Our target was the isomaltosyltransferase (ctsY) of Sporosarcina globispora.

Target sequence, possibly one domain of the protein: VEYEAEFGVQSGVSTNTNHAGYTGTGFVDGFETLGDNVAFDVSVKAAGTYTMKVRYSSGAGNGSRAIYVNNTKVTDLALPQTTSWDTWGTATFSVSLSTGLNTVKVSYDGTSSLGINFDNIAIV

Starting antibody Fv, numbered sequentially along its heavy (H:) and light (L:) chains: VH: QVQLQESGPGLVKPSETLSLTCTVSGFSITSYYVHWVRQAPGKGLEWLGVIWTSGRTDYNTPFTSRLTISVDTSKNQFSLKLSSVTAADTAVYYCAREWYAYSYGPFDYWGQGTLVTVSS VL: EIVLTQSPDFQSVTPKEKVTITCRASQSIGSNIHWYQQKPDQSPKLLIKRASQSISGIPSRFSGSGSGTDFTLTINSLEAEDAATYYCHQSYKWPLTFGQGTKLEIK

The two are predicted to dock like this:
Amino acid sequence: VEYEAEFGVQSGVSTNTNHAGYTGTGFVDGFETLGDNVAFDVSVKAAGTYTMKVRYSSGAGNGSRAIYVNNTKVTDLALPQTTSWDTWGTATFSVSLSTGLNTVKVSYDGTSSLGINFDNIAIV
Amino acid sequence: QVQLQESGPGLVKPSETLSLTCTVSGFSITSYYVHWVRQAPGKGLEWLGVIWTSGRTDYNTPFTSRLTISVDTSKNQFSLKLSSVTAADTAVYYCAREWYAYSYGPFDYWGQGTLVTVSS
Amino acid sequence: EIVLTQSPDFQSVTPKEKVTITCRASQSIGSNIHWYQQKPDQSPKLLIKRASQSISGIPSRFSGSGSGTDFTLTINSLEAEDAATYYCHQSYKWPLTFGQGTKLEIK
């Protein structure tokens, strides 16, 4: 299931369209203040380990964003440099989710780096 | 606080290479992007290019064959070289900092600028 | 490349008046426009980002509006120190471009 960043709950960030190749109607930028994030309501039928995919662009260099599940930080996800700002990468990691509703956040916190353009997440 | 300072020769002969340095302080060069912009006397602003934190560069199309932007992180210095100059390259040259949260975004701090005159 | 056309090129203004400067983009750029003030013999200074977002330390008399192709910088109750040239700047598409400038002088 794919969740577009521009339709997530945005805190301190905004939707933009100034680079090509995003899915949906845009992507999110503006991660400038600690705690800026996009949150998604992710519902799963069974507790377990899922693969989370983050689609992003990082044309300036290797970046990172913190991932929170139900207000607990679960990783600092590396977002390797993309060849340009019009090129999109996918970062993947394993995430534990509880039965039912989970709040998943992609956040800029004290361990995060660089500006990145955030397109979507997928839970598989 | 945040400062950017351009320096280099004020006079360059036609066909030679214009070489400038931008020395920065008050911010981490690994967290911001530095652009070069110029302004011919009495004219508007012209974007030249950018160097990203990875060292990768993007140049405005007319300058791709003549322009080199680089960084020396140990000296907090960015450099601009423009080869094969003509009188049309006479301008005030600025380095400017891009707000890291955006790409492409606004330039929040600028150097004071340095005039380079191309003349025999 | 995206051309930004400002209007007017020049305006002679009286203190305390409301002044508007426009910037028109040759294609839709969303809100990816920024405004700068440049006083004689000085470097540009950022006034407004993303069409309408304020910048810390900039007087509240400066505001911006618009989206798509038509953008406006407004100076509400002009002060003498606002005599300068104003530029819009698009960050939507490479290469980055500036408007040709609008010069304000005080009567």
């Amino acid at each position: 299931v794919e969740y577009e960043a521009e339709f997530g709950v945005q805190s301190g960030v905004s939707t933009n369209t100034n680079h090509a190749g995003y899915t949906g109607t845009g992507f999110v930028d503006g991660f400038e203040t600690l705690g800026d994030n996009v949150a998604f309501d992710v519902s799963v039928k069974a507790a377990g380990t899922y693969t989370m995919k983050v689609r992003y662009s990082s044309g300036a260099g290797n970046g990172s964003r913190a991932i929170y599940v139900n207000n607990t930080k679960v990783t600092d996800l590396a977002l390797p440099q993309t060849t340009s700002w019009d090129t999109w990468g996918t970062a993947t990691f394993s995430v534990s989710l509880s039965t039912g509703l989970n709040t998943v956040k992609v956040s800029y916190d004290g361990t995060s780096s660089l500006g990145i353009n955030f397109d979507n997440i997928a839970i598989v | 606080q945040v400062q950017l300072q351009e320096s280099g020769p004020g006079l360059v002969k036609p066909s030679e290479t214009l070489s400038l340095t931008c020395t920065v302080s008050g911010f981490s060069i690994t967290s911001y992007y530095v652009h070069w912009v110029r302004q011919a006397p009495g004219k508007g602003l012209e974007w030249l290019g950018v160097i990203w934190t990875s060292g990768r560069t993007d140049y405005n199309t007319p300058f791709t064959s003549r322009l080199t932007i680089s960084v020396d992180t140990s000296k907090n210095q960015f450099s601009l070289k423009l080869s094969s100059v003509t009188a049309a390259d006479t301008a005030v040259y600025y380095c400017a900092r891009e707000w890291y949260a955006y790409s492409y975004g606004p330039f929040d701090y600028w150097g004071q600028g340095t005039l380079v005159t191309v003349s025999s | 490349e995206i051309v930004l056309t400002q209007s007017p090129d020049f305006q002679s203004v009286t203190p305390k008046e409301k002044v508007t400067i426009t910037c028109r983009a040759s294609q839709s750029i969303g809100s990816n426009i920024h405004w700068y003030q440049q006083k004689p013999d000085q470097s540009p200074k950022l006034l407004i980002k993303r069409a309408s977002q304020s910048i810390s330390g900039i007087p509240s008399r400066f505001s911006g509006s618009g989206s798509g192709t038509d953008f406006t910088l407004t100076i509400n109750s002009l002060e003498a120190e606002d005599a300068a040239t104003y530029y819009c700047h698009q960050s939507y598409k490479w290469p980055l471009t500036f408007g040709q400038g609008t010069k304000l002088e005080i009567k």

Every structure and effect on binding here was computed, so take them as informed guesses rather than measurements.

## Mutant 1

With H:A101G + L:W94Y, the binder was predicted to bind less avidly than the starting design, our first template. H:Ala101, in CDR-H3, had rested against the target's Gly30 and Glu32, with a backbone hydrogen bond to Gly30, while L:Trp94 had no lasting contact. The mutant could not be placed reliably, so its contacts offered no explanation.

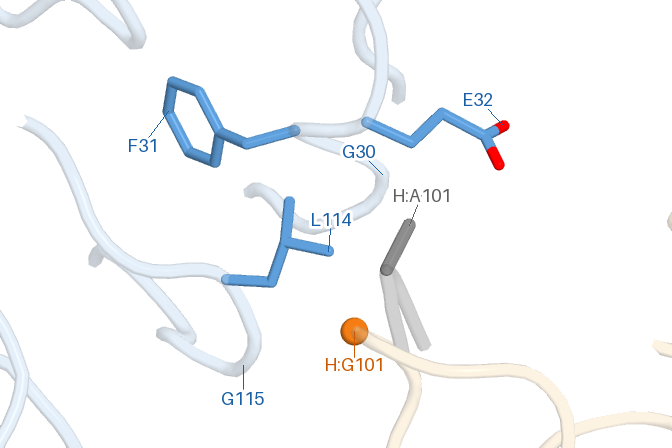
H:A101G near target Gly30, Phe31 and Glu32, with the old side chain gray, the new one orange and target residues blue. Throughout, dashed lines are the polar contacts of just the one model drawn; the text goes by what most predictions agree on, which may be fewer bonds.

## Mutant 2

Mutant H:S54E + H:A101G, modelled against the target, showed a loss in affinity. H:Ser54, in CDR-H2, had hydrogen-bonded to target Gln81 and the backbone of Ala60. Glutamate held only Gln81, suggesting that a long side chain fitted poorly there. H:Gly101 kept the backbone bond to Gly30 but gave up alanine's packing, so either mutation could have contributed.

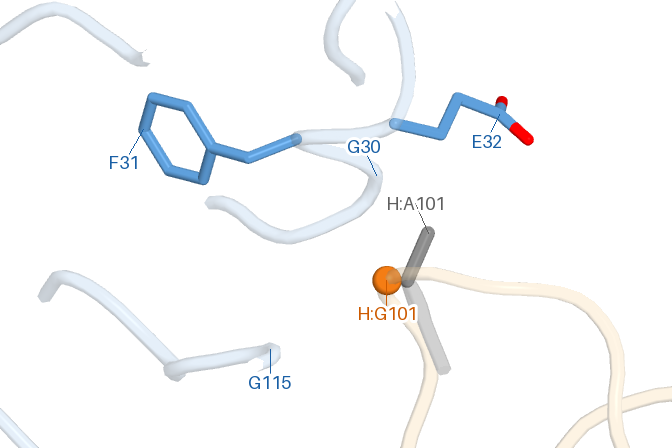
H:A101G beside target Gly30, Phe31, Glu32 and Gly115.

## Mutant 3

Next came H:A101G + L:K93N, whose predicted binding was stronger than the template's. Glycine again kept the bond to target Gly30, and neither residue at L:93 made steady contact. Around the glycine, H:Tyr100 traded bonds to the backbones of target Glu32 and Gly115 for one to Leu114, H:Tyr102 settled against Glu32, and H:Ser103 reached Asn117.

A more flexible loop may have helped, but glycine had also appeared in both losing mutants, so it could not take the credit alone. This pair became the template.

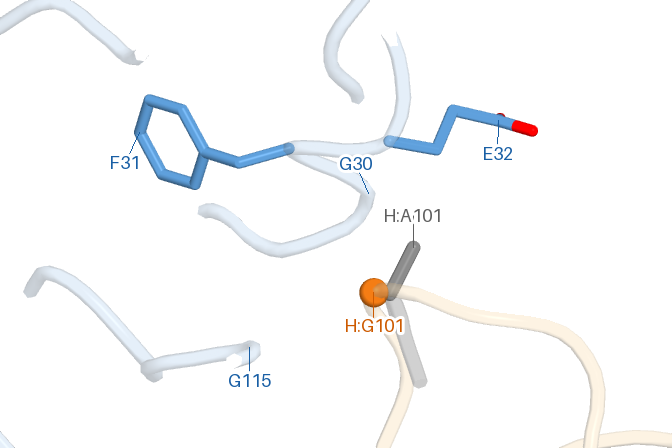
H:A101G with target Gly30, Phe31, Glu32 and Gly115.

## Mutant 4

With H:R56Q + H:E98Q, the binder was expected to bind much as before. H:Arg56 had hydrogen-bonded to the backbone of target Gly59, whereas glutamine merely grazed Gln81 and Thr83. Position H:98 had no stable contact either way. The arginine's bond therefore seemed dispensable in this pairing, and the template stayed.

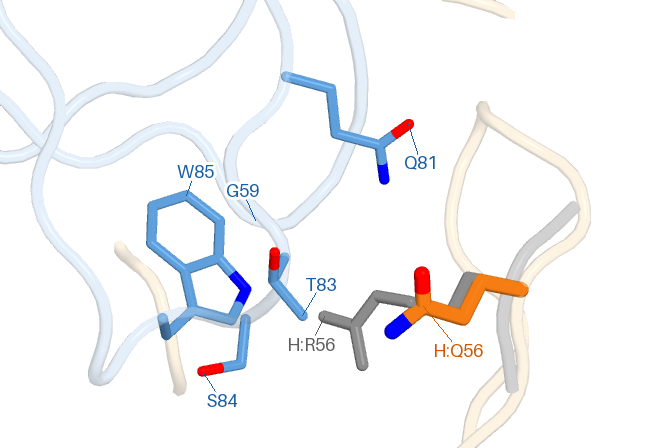
H:R56Q among target Gly59, Gln81, Thr83, Ser84 and Trp85.

## Mutant 5

For H:S54T + L:N93K, the prediction was a loss in affinity. Like glutamate earlier, threonine at H:54 kept target Gln81 but lost the bonds to Ala60. Even an extra methyl group may have been too much so close to the target backbone. However, the return of lysine at L:93, still without steady contact, could also have mattered.

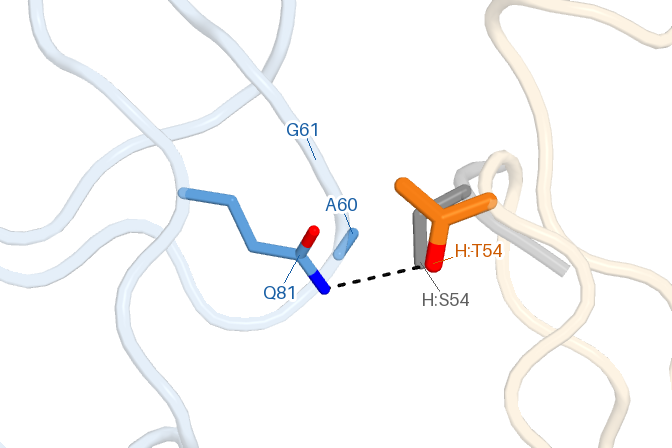
H:S54T beside target Ala60, Gly61 and Gln81.

## Mutant 6

Then came H:G105A + L:N93K, and its computed binding was far weaker than the template's. Neither position had steadily touched the target, and the mutant had no trustworthy placement. Glycine allows backbone angles that alanine disfavors, so CDR-H3 may have needed it at H:105 to hold its shape, though no contact established this.

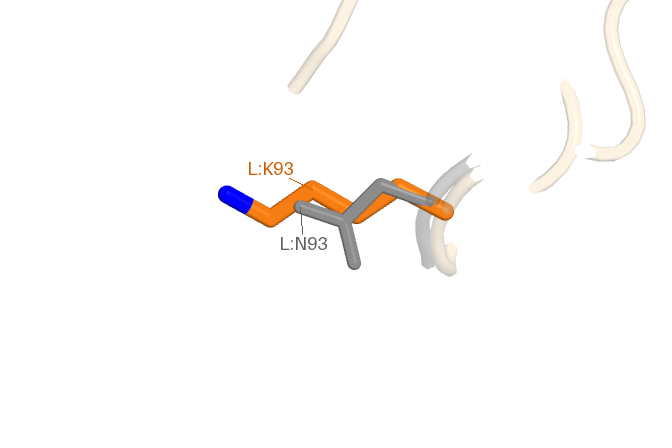
L:N93K, with the old binder laid onto the new pose and no target residue near enough to draw.

## Mutant 7

With L:N32D alone, the binder was predicted to hold the target less avidly. Both asparagine and aspartate at this CDR-L1 position hydrogen-bonded to target Asn16, and L:Tyr92 even gained contacts with Thr17. The contacts thus left the loss unexplained. The added negative charge may have been costly in this particular template.

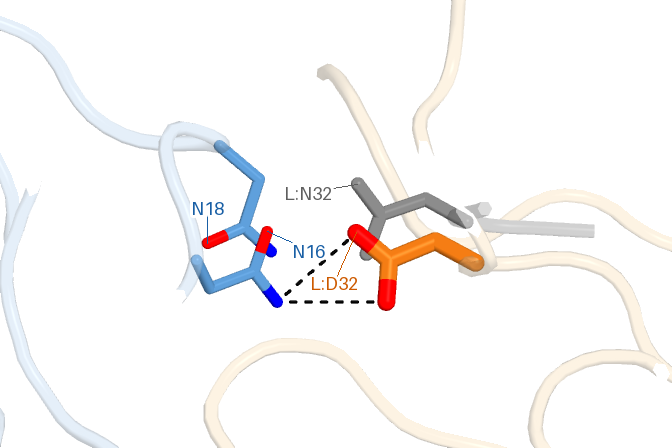
L:N32D facing target Asn16 and Asn18.

## Mutant 8

Mutant H:E98H + L:W94R gave a computed gain in affinity. Where tryptophan in CDR-L3 had found no steady partner, L:Arg94 formed a salt bridge with target Asp86. H:His98, like the glutamate before it, made no lasting contact, while H:Ser103 lost hydrogen bonds to target His19 and Asn117 and leaned on His19 instead.

The new charge pair was the most visible explanation, although removing an acid at H:98 might also have helped. Both mutations entered the template.

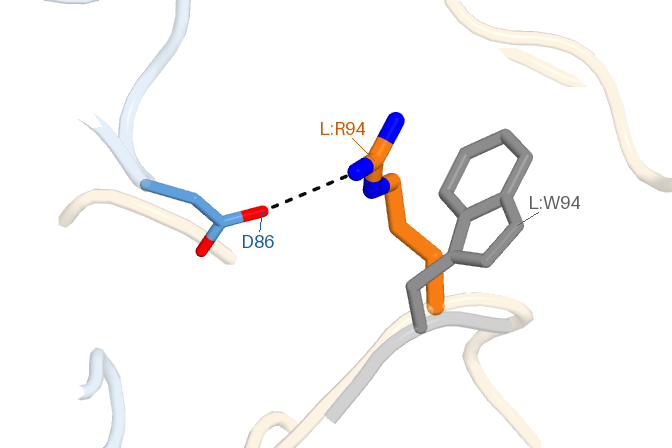
L:W94R with target Asp86.

## Mutant 9

For H:R56Q + L:N32E + L:I33L, modelled binding was far weaker than the template's. H:Arg56 had bonded to target Gly59, L:Asn32 had engaged Asn16 and Asn18, and L:Ile33 had no regular contact. No dependable complex emerged for comparison. Since H:R56Q had been tolerated earlier, the longer, charged glutamate at L:32 was a plausible suspect, but it was not tested alone.

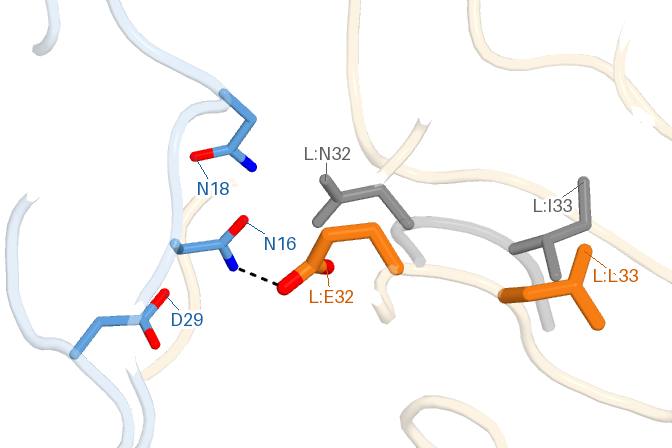
L:N32E + L:I33L near target Asn16, Asn18 and Asp29.

## Mutant 10

With H:H98Q + L:N32D, the binder was expected to bind more avidly. L:Asp32 kept the bond to target Asn16 but no longer lay against Asn18, and H:98 still had no steady contact. Elsewhere, L:Lys49 gained a salt bridge to target Glu32 and H:Tyr102 regained its packing there, while L:Arg50 lost its bridge to Asp29.

Remember that L:N32D alone had lost ground. Its effect apparently depended on its surroundings, which now included H:Gln98 and L:Arg94, or else the glutamine outweighed its cost. Both mutations were carried forward.

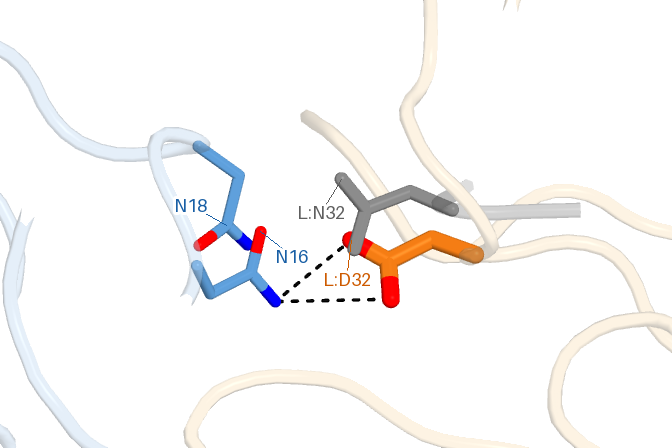
L:N32D alongside target Asn16 and Asn18.

## Mutant 11

Mutant L:I33L + L:N93K showed essentially no change in predicted affinity. Neither position engaged the target steadily before or after, and only the packing of H:Arg56 against target Ser84 was lost. Lysine at L:93 thus looked tolerable here, a caution against blaming it for earlier losses. The template was retained.

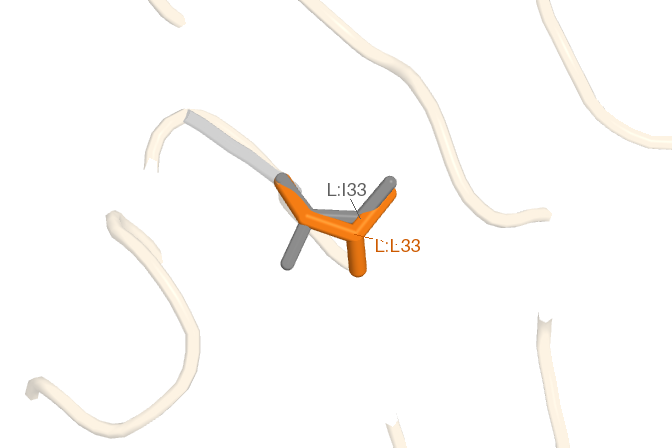
L:I33L, with no target residue close enough to show.

## Mutant 12

Next was L:D32H + L:I33L + L:N93S, whose computed binding was probably weaker than the template's. Histidine preserved the hydrogen bond to target Asn16, and the other two positions remained without stable contacts. H:Arg56 again left target Ser84, but that had seemed harmless before. If the loss was real, histidine's bulk or the missing charge might have caused it; the contacts did not settle the matter.

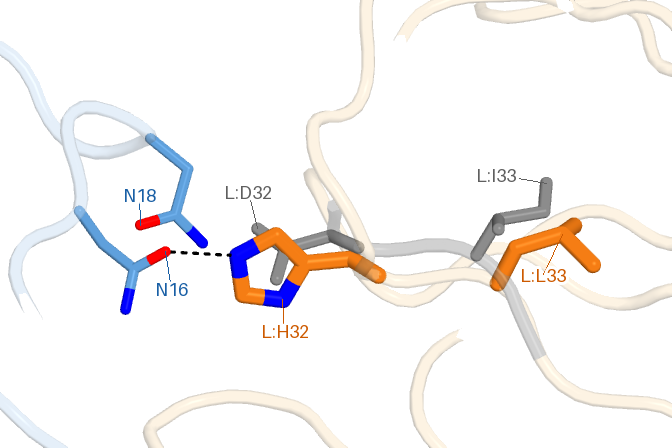
L:D32H + L:I33L near target Asn16 and Asn18.

## Mutant 13

With L:I33L + L:N93S, the binder was predicted to bind about as before, and the template stood. Neither the old nor the new side chains held on to the target. This was the previous mutant without its histidine, which pointed to L:D32H as the source of that probable loss.

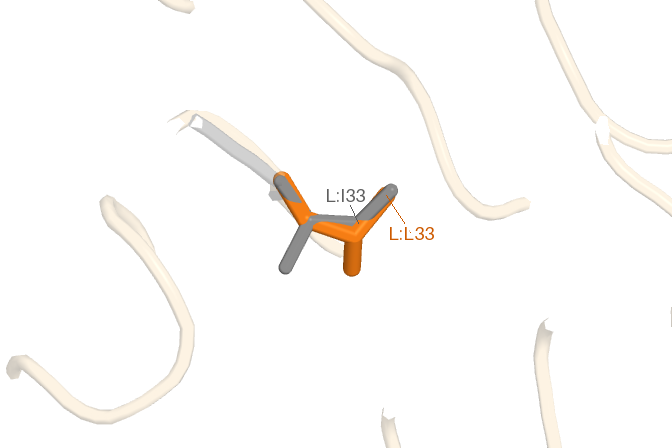
L:I33L, with no target residue within drawing distance.

## Mutant 14

Mutant H:Y102T, modelled against the target, showed a large loss in affinity. H:Tyr102 had lain across target Asp29, Gly30 and Glu32 and hydrogen-bonded to Glu32, whereas threonine only brushed them. The salt bridge from L:Lys49 to Glu32 and the bond from H:Ser54 to Gln81 also disappeared, and new contacts elsewhere did not compensate. Threonine kept a hydroxyl but presumably lacked the ring's reach and broad surface.

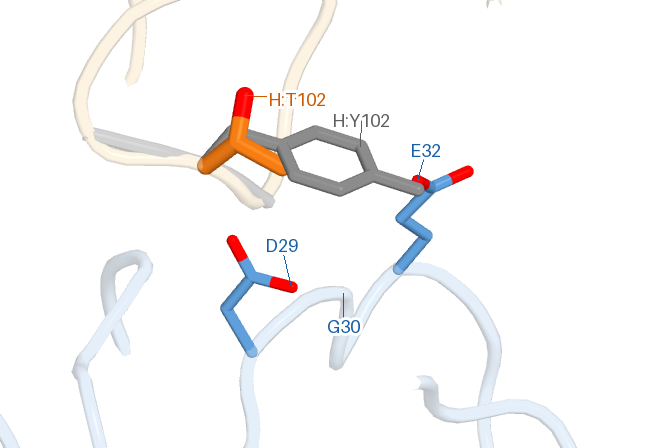
H:Y102T beside target Asp29, Gly30 and Glu32.

## What the predictions favored

The best design was mutant 10, predicted to bind far better than the start. It carried H:E98Q + H:A101G + L:N32D + L:K93N + L:W94R.

Its sequence was: VH: QVQLQESGPGLVKPSETLSLTCTVSGFSITSYYVHWVRQAPGKGLEWLGVIWTSGRTDYNTPFTSRLTISVDTSKNQFSLKLSSVTAADTAVYYCARQWYGYSYGPFDYWGQGTLVTVSS VL: EIVLTQSPDFQSVTPKEKVTITCRASQSIGSDIHWYQQKPDQSPKLLIKRASQSISGIPSRFSGSGSGTDFTLTINSLEAEDAATYYCHQSYNRPLTFGQGTKLEIK

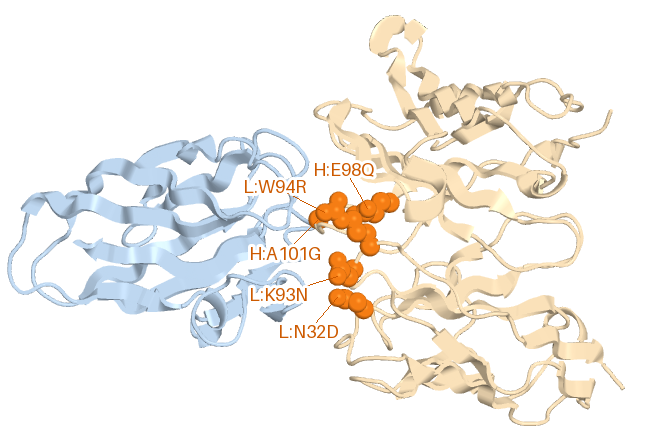
The whole final complex, with the target pale blue, the binder pale orange and side chains differing from the start as orange spheres.

So what did this target want? The predictions favored an interface centered on CDR-H3, most clearly a tyrosine at H:102 covering target Asp29, Gly30 and Glu32. Around it, H:Trp99 bonded to Glu32, H:Tyr100 met Tyr108 and Leu114, the H:Gly101 backbone held Gly30, and H:Ser103 and H:Tyr104 lay against His19. In CDR-H2, H:Trp52 covered Ala60 and Trp85, and a small serine at H:54 suited the Ala60 backbone.

On the light chain, the favored design set positive charges opposite target acids, with L:Arg94 at Asp86 and L:Lys49 at Glu32. A short polar side chain at L:32 served Asn16, although aspartate was favored only alongside H:Gln98 and L:Arg94. Positions L:33 and L:93 were fairly forgiving in that design.

The predictions argued against shrinking H:Tyr102 and, less certainly because those mutations came with others, against enlarging H:Ser54, H:Gly105 or the residue at L:32.